The target is the ComK protein from Clostridium.

Target sequence: MNHEYINKLQKGCAFVPCYLTGTGKVTKIYFKEGGYEYIKYSVDKIINDYCSINMRSIHSIKRICRSITGKKCITPLYIKEGVILIPIKTIKPFARGDKCIGYINIKFIEEVDFENNKVKLNNGSYINYLDSTETIKKRIGDCAIIDKSIENYYL

Starting binder: MTRKERRKAFAKFIDAVLDVAAKMYFSLRKKNGGGKSSSARRFVRWLINFLAWLYFRFSKQLDKEEKKQ

Folding the sequences together gives this model.
Amino acid sequence: MNHEYINKLQKGCAFVPCYLTGTGKVTKIYFKEGGYEYIKYSVDKIINDYCSINMRSIHSIKRICRSITGKKCITPLYIKEGVILIPIKTIKPFARGDKCIGYINIKFIEEVDFENNKVKLNNGSYINYLDSTETIKKRIGDCAIIDKSIENYYL
Amino acid sequence: MTRKERRKAFAKFIDAVLDVAAKMYFSLRKKNGGGKSSSARRFVRWLINFLAWLYFRFSKQLDKEEKKQ
């Protein structure tokens, strides 16, 4: 894992799947200060590497967050103080089995536009999503319960 | 009290209610031993989801007002 890649991950606030013609599956990384870049890795690899550079195991994070929320599958991911990644479906599957879930640091969400199905980031960027309003609100509730409980795991 | 101060006070109040609601939720979950969700547990979880959304909105509105200064 090279230094330039690590630096890009650390500057990132959202990681969404996309498909580039001629390249294949990539991840669009939105930066905290604005702008974005495409990286030739899956969202799952990006999130795993993001956990690793923060001295965390993705497996442990998923287990703890599932335990706290009582969910069996998709939950927000508490990485560290100030970094809770909310999962949001951002693309339609192009092929069967395609990963469609992006992850957004909730701290960097300025607003959710339910009429137009857009997440507005603090940096002025917009991310289109496909989840229902009810799902987004449930995911925010999951973030709250994780945030209120996580101190019991790290005290 | 100014409008900004009222919003800050309200957000603080919602956060405090969320603390209590979270403690109630985990107490009810512990009592059930991880089994089927009770009506009380489901209600408290619904309440947390509602309050979390309110807190999220008010916190983001406050952040916007601070930026415009």
């Amino acid at each position: 894992m090279n230094h330039e890649y690590i630096n890009k991950l650390q500057k990132g606030c959202a990681f969404v799947p996309c498909y580039l013609t001629g390249t294949g599956k990539v991840t669009k990384i939105y930066f905290k200060e604005g702008g974005y870049e495409y990286i030739k890795y899956s969202v799952d690899k990006i999130i795993n590497d993001y956990c690793s550079i923060n001295m965390r195991s993705i497996h442990s994070i998923k287990r703890i967050c599932r335990s706290i929320t009582g969910k069996k599958c998709i939950t927000p991911l508490y990485i560290k103080e100030g970094v809770i990644l909310i999962p949001i479906k951002t693309i339609k599957p192009f092929a069967r089995g395609d990963k469609c879930i992006g992850y957004i640091n909730i701290k960097f969400i300025e607003e959710v536009d339910f009429e137009n199905n857009k997440v507005k980031l603090n940096n002025g960027s917009y991310i289109n999503y496909l989840d229902s309003t009810e799902t987004i609100k449930k995911r925010i509730g999951d973030c709250a319960i994780i945030d209120k409980s996580i101190e019991n795991y790290y005290l | 009290m100014t409008r900004k101060e009222r919003r800050k006070a309200f957000a603080k109040f919602i956060d405090a209610v969320l603390d209590v609601a979270a403690k109630m939720y985990f107490s009810l979950r512990k009592k059930n031993g991880g089994g089927k969700s009770s009506s009380a547990r489901r209600f408290v979880r619904w309440l947390i989801n509602f309050l979390a959304w309110l807190y999220f909105r008010f916190s983001k509105q406050l952040d916007k007002e601070e930026k415009k200064q």

All structures and binding outcomes here are computed predictions, and none has been measured in an experiment.

## Candidate 1

Is the binder with D19->E + F56->W predicted to be an improvement or a regression? A regression. E19 rests against the target's K148, just as D19 does. On the binder's second helix, F56 lies against the target's I106, I109 and I140, whereas W56 leaves I140 and meets E110 and E111. The larger ring may fit this hydrophobic patch poorly, though contacts also shift elsewhere. The starting binder remains the working design.

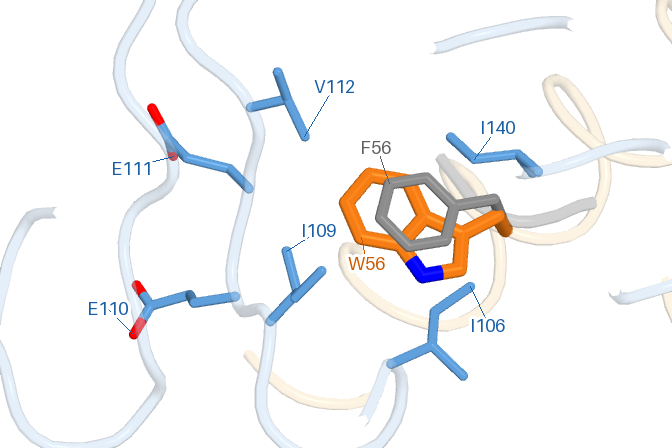
F56->W beside the target's I106, I109, E110, E111 and I140, with the old side chain gray, the new one orange and target residues blue. Here and below, any dashes link polar atoms that lie close in one sampled model; some don't hold up in repeat predictions, and the text doesn't count them.

## Candidate 2

Does K60->R diminish predicted binding? No, it enhances it. On the second helix, K60 hydrogen-bonds to the target's backbone at I106, K107 and I109. R60 keeps the bonds to I106 and I109 and still lies against E110. Having fewer partners does not explain the gain, but arginine's flat, charged tip may meet the backbone oxygens at better angles. R60 enters the working design.

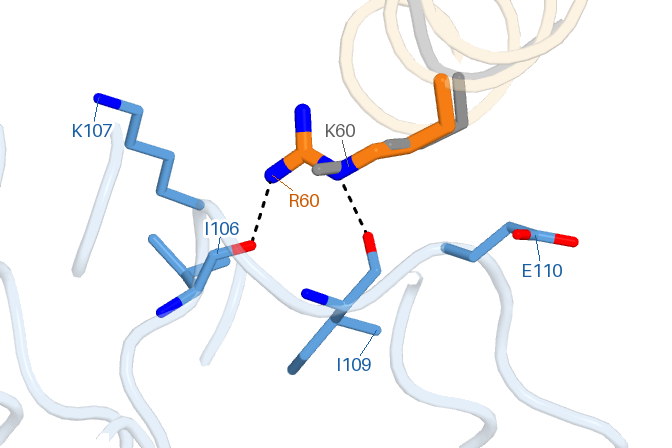
K60->R with the target's I106, K107, I109 and E110.

## Candidate 3

Is modelled binding gained or reduced with R41->I + N49->D? Gained. Position 41 has no lasting target contact either way, and position 49 only grazes the target's K138 and G141. The binder's R45, however, adds a hydrogen bond to the backbone of K138. A less positive second helix plausibly suits this lysine-rich surface, and later models show D49 forming a salt bridge with K138. Neither swap can take the credit alone, and both are kept.

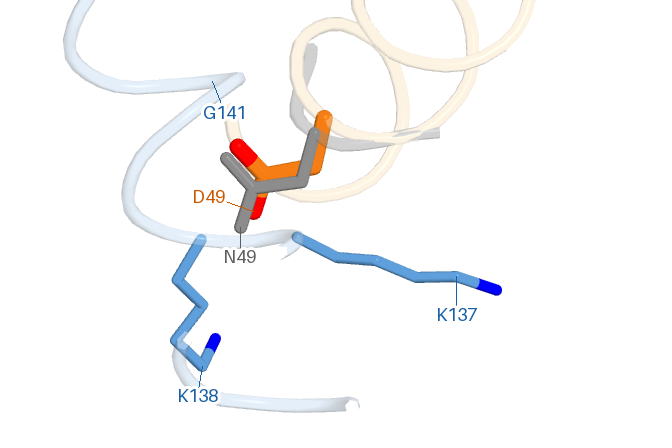
N49->D with the target's K137, K138 and G141.

## Candidate 4

Does R45->K + R60->H loosen the binder's predicted hold? Yes, the hold weakens. K45 preserves the salt bridge to the target's D142 and the contact with I145, but loses the bond to the backbone of K138. H60 reaches the target's backbone at I109 but no longer at I106. Each shorter side chain gives up a hydrogen bond, so either could be responsible, and both arginines stay.

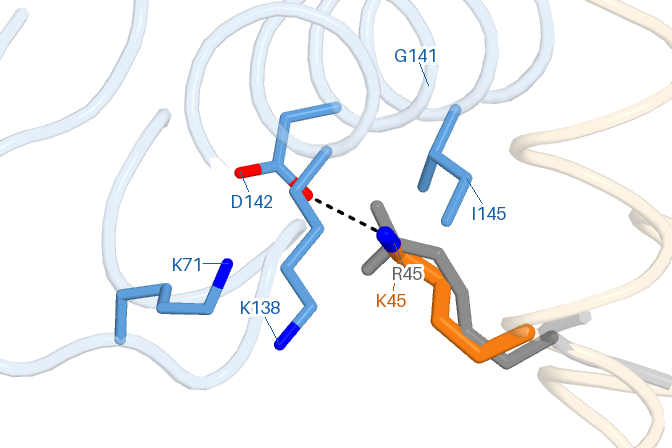
R45->K with the target's K71, K138, D142 and I145.

## Candidate 5

True or false: R29->K + R60->Q is expected to bind less tightly than the working design. True. From the first helix, R29 hydrogen-bonds to the target's backbone at S67 and I68, while K29 finds no stable partner. Q60 loses the bond to the target's I106. Both arginines serve backbone oxygens near the ends of target helices, where a positive hydrogen-bond donor is generally welcome.

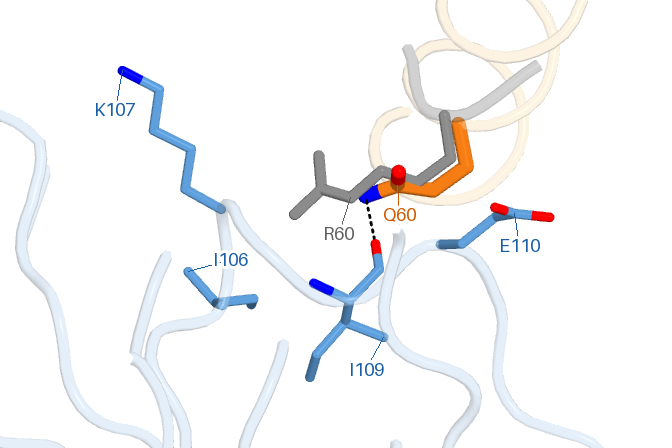
R60->Q with the target's I106, K107, I109 and E110.

## Candidate 6

Does A52->W + R60->E improve or worsen predicted binding? It worsens it greatly. No reliable bound arrangement emerges, so we can reason only from the old contacts. A52 sits against the target's I140, probably with little room for tryptophan. Glutamate at 60 would present negative charge to backbone oxygens and to the target's E110. Either could be enough.

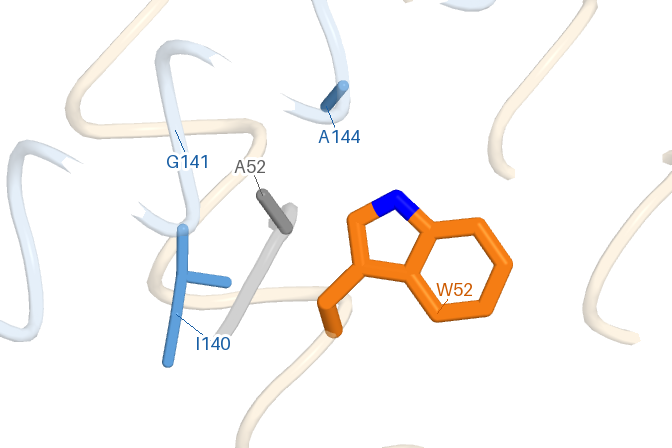
A52->W, overlaid on the earlier design's pose, with the target's I140, G141 and A144.

## Candidate 7

Is computed binding diminished by F26->Q + K67->R? No, it is enhanced. On the first helix, F26 leans on the target's I68, I145 and S149, while Q26 hydrogen-bonds to S149 and the backbone of I68. Near the binder's end, R67 trades lysine's bond to the backbone of the target's N122 for contact with that residue and a salt bridge to E110. Both sites offer polar partners, which may explain the shared gain. The working design takes both swaps.

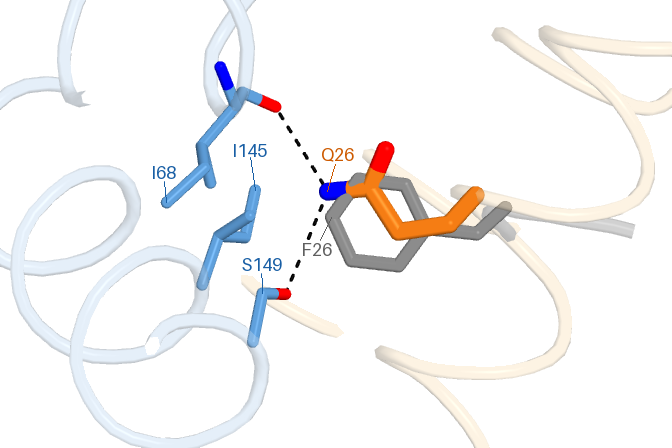
F26->Q with the target's I68, I145 and S149.

## Candidate 8

Do we gain or lose predicted binding with F56->Y? We lose it. In the working design, F56 nestles among the target's I106, I109, V112 and I140. Y56 gains a hydrogen bond to the backbone of I109 but loses the other residues. As this swap stands alone, we can infer that the new bond does not repay the lost hydrophobic packing. F56 stays.

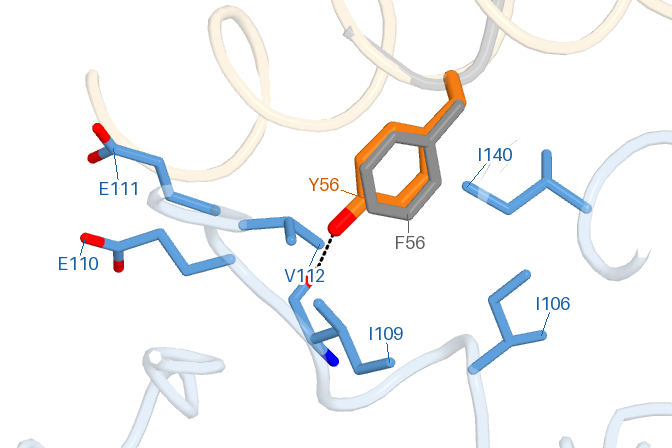
F56->Y with the target's I106, I109, V112 and I140.

## Candidate 9

Might L18->D weaken the modelled hold on the target? Yes, severely, and the binder no longer has a dependable placement. L18, on the first helix, only brushes the target's A144 and K148, so its contacts hardly explain this. Perhaps leucine supports the binder's own fold, or aspartate puts a charge where water cannot easily reach it.

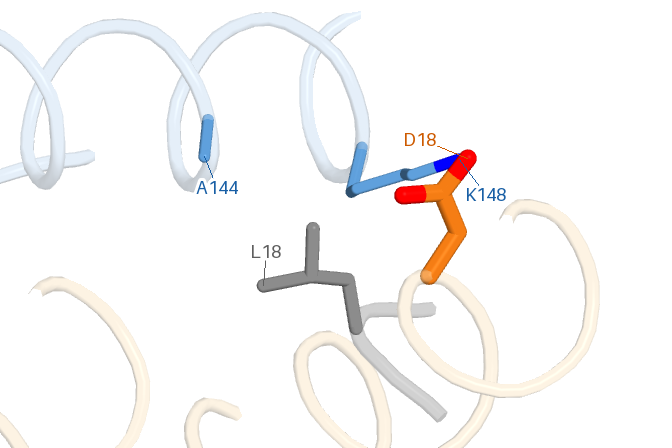
L18->D, overlaid on the earlier design's pose, with the target's A144 and K148.

## Candidate 10

True or false: Y25->F + K64->R lowers predicted affinity. False; it is roughly equal. F25 lies against the target's I145 as tyrosine does, suggesting that the hydroxyl is dispensable. R64 adds a salt bridge to the target's E110, while the binder's R67 loses touch with N122. The extra bridge brings no evident net benefit, and the working design is unchanged.

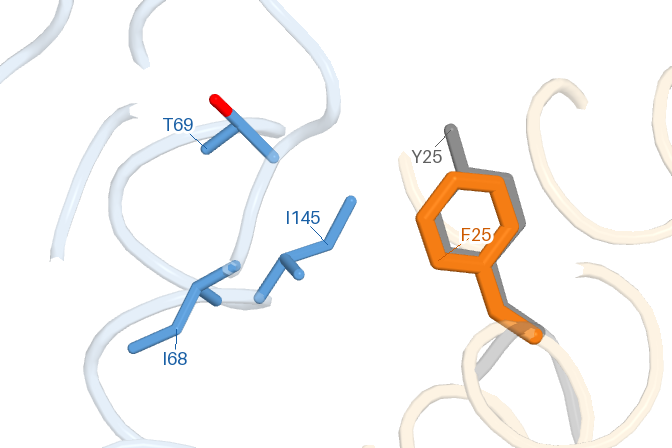
Y25->F with the target's I68, T69 and I145.

## Candidate 11

Is R29->Y + F56->I a step forward or back in predicted binding? A step back. Y29 touches the target's G70 but gives up the backbone bonds to S67 and I68. I56 keeps the target's I106 and I140 while losing I109 and V112, so a greasy side chain alone seems insufficient to fill this patch. The binder's Q26 and D49 also lose links to S149 and K138, making the blame hard to divide.

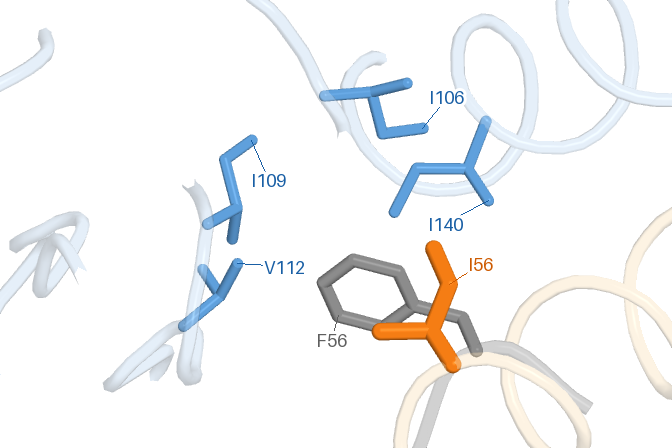
F56->I with the target's I106, I109, V112 and I140.

## Candidate 12

Does Y25->L + W53->F diminish expected binding? No, it is about the same. L25 still covers the target's I145, and on the second helix F53 meets the same target residues as tryptophan: F114, K137 and I140. These positions appear to need hydrophobic coverage more than an exact shape. With no clear gain, neither swap is adopted.

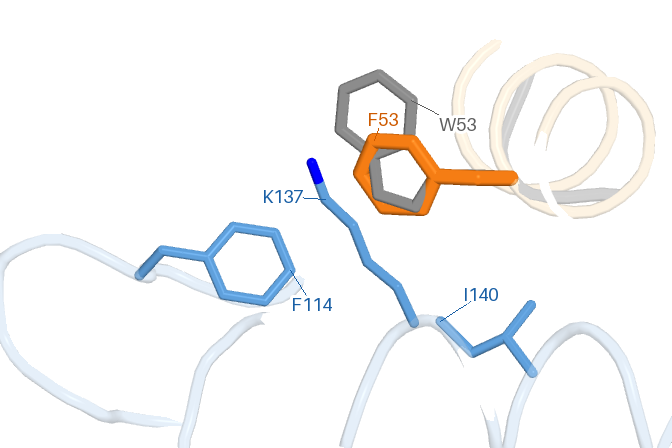
W53->F with the target's F114, K137 and I140.

## Candidate 13

Is predicted binding gained or reduced with R60->H + K64->R? Reduced. H60 again misses the target's backbone at I106, and R64 again forms a salt bridge with E110. Since K64->R appeared in a candidate that came out level, and R60->H has now appeared in two weaker ones, histidine is the likelier cause.

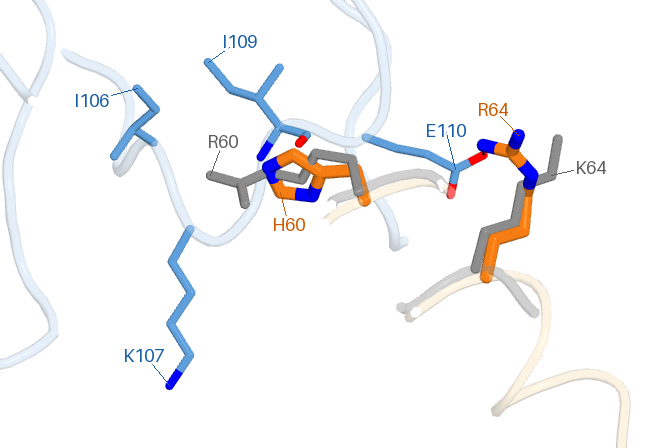
R60->H + K64->R with the target's I106, K107, I109 and E110.

## Candidate 14

Would R45->W + A52->L slacken the predicted hold? Yes, by a wide margin, leaving no trustworthy complex to inspect. Tryptophan cannot reproduce R45's salt bridge to the target's D142, and leucine adds bulk where A52 already touches I140. Lost charge pairing and crowding are both plausible causes.

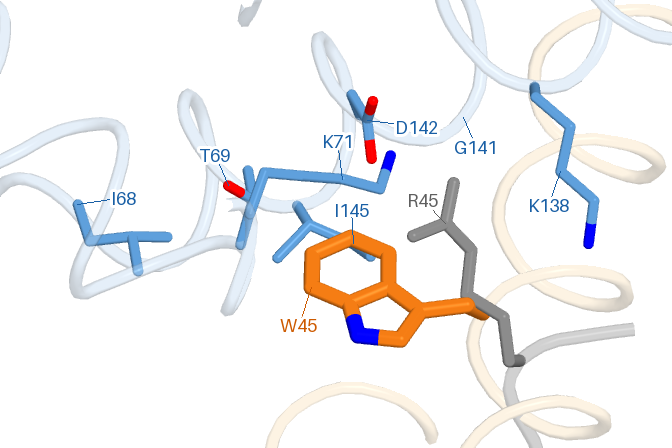
R45->W, overlaid on the earlier design's pose, with the target's K71, K138, D142 and I145.

## Candidate 15

True or false: R60->V + K64->E binds less tightly than the working design in the model. True. V60 still touches the target's E110, but its side chain cannot hydrogen-bond to the backbone at I106 or I109. E64 puts a negative charge beside E110, where lysine offers a positive one. Both changes probably count against it.

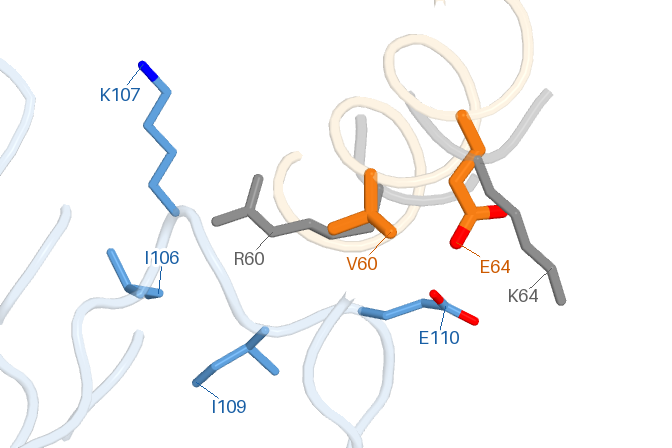
R60->V + K64->E with the target's I106, K107, I109 and E110.

## Candidate 16

In predicted binding, is D15->S + F50->P an improvement or a regression? A large regression. On the first helix, S15 replaces a salt bridge to the target's K148 with hydrogen bonds. Position 50 has no consistent target contact, but proline in mid-helix tends to cause a kink. That would fit the losses nearby: the binder's D49, W53 and F56 part from the target's K138, K137 and I109, respectively. Proline is the stronger suspect, though it is not tested alone.

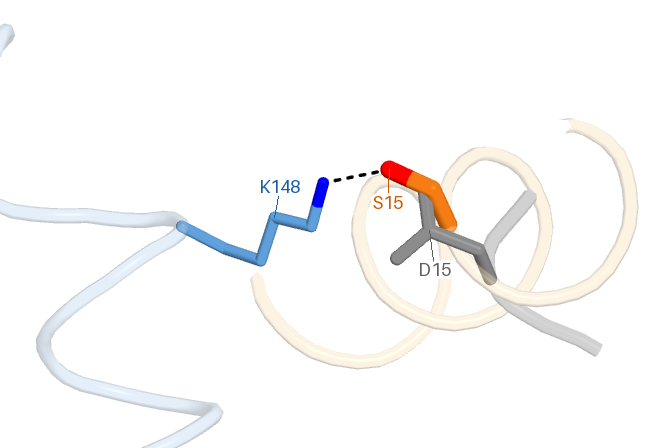
D15->S with the target's K148.

## Candidate 17

Is modelled binding diminished with R29->Y + A52->V? Yes, greatly. Y29 once more trades backbone bonds for contact with the target's G70. V52 touches the target's G141 and A144 as well as I140, yet the binder's Q26 loses S149 and F56 loses V112. The drop exceeds that of the earlier Y29 candidate, hinting that even valine crowds this spot. Neither swap is kept.

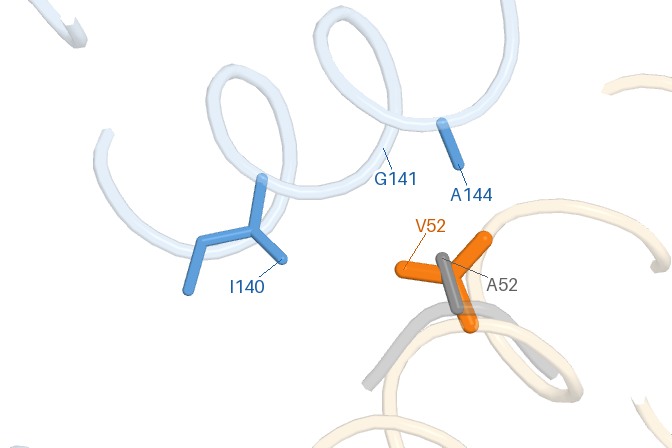
A52->V with the target's I140, G141 and A144.

## What the target wants

The best design carries F26->Q + R41->I + N49->D + K60->R + K67->R. It is predicted to bind far better than the starting binder, with a confidently modelled interface.

Final binder: MTRKERRKAFAKFIDAVLDVAAKMYQSLRKKNGGGKSSSAIRFVRWLIDFLAWLYFRFSRQLDKEERKQ

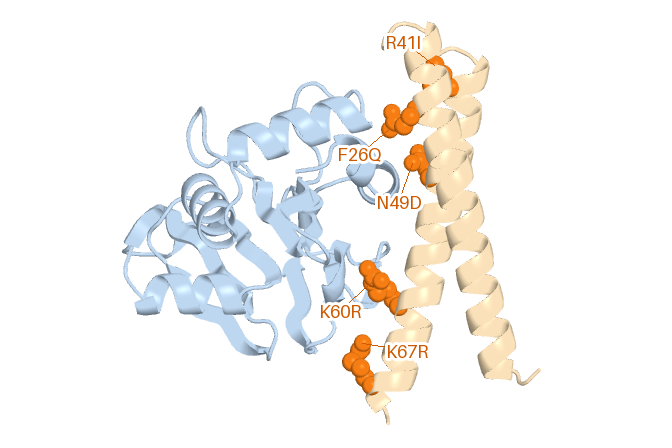
The whole final complex, with the target pale blue, the binder pale orange and side chains that differ from the start as orange spheres.

The predictions favor a hydrophobic center on the binder. Phenylalanine at 56 fits the target's I106, I109, V112 and I140, and alanine at 52 sits close against I140. There is more freedom at 53, where tryptophan or phenylalanine serves, and at 25, where tyrosine, phenylalanine or leucine covers the target's I145 alongside the binder's I48.

Around that center, they favor arginines at 29, 45 and 60 and glutamine at 26, all donating hydrogen bonds to the target's backbone. Complementary charges complete the interface, pairing the binder's D15, R45, D49 and R67 with the target's K148, D142, K138 and E110, respectively.

They disfavor aspartate in place of L18 and tyrosine at 56. On the less direct evidence of paired swaps, they also argue against enlarging A52, replacing the arginines at 29, 45 or 60, placing acids near the target's E110, and putting proline within the second helix.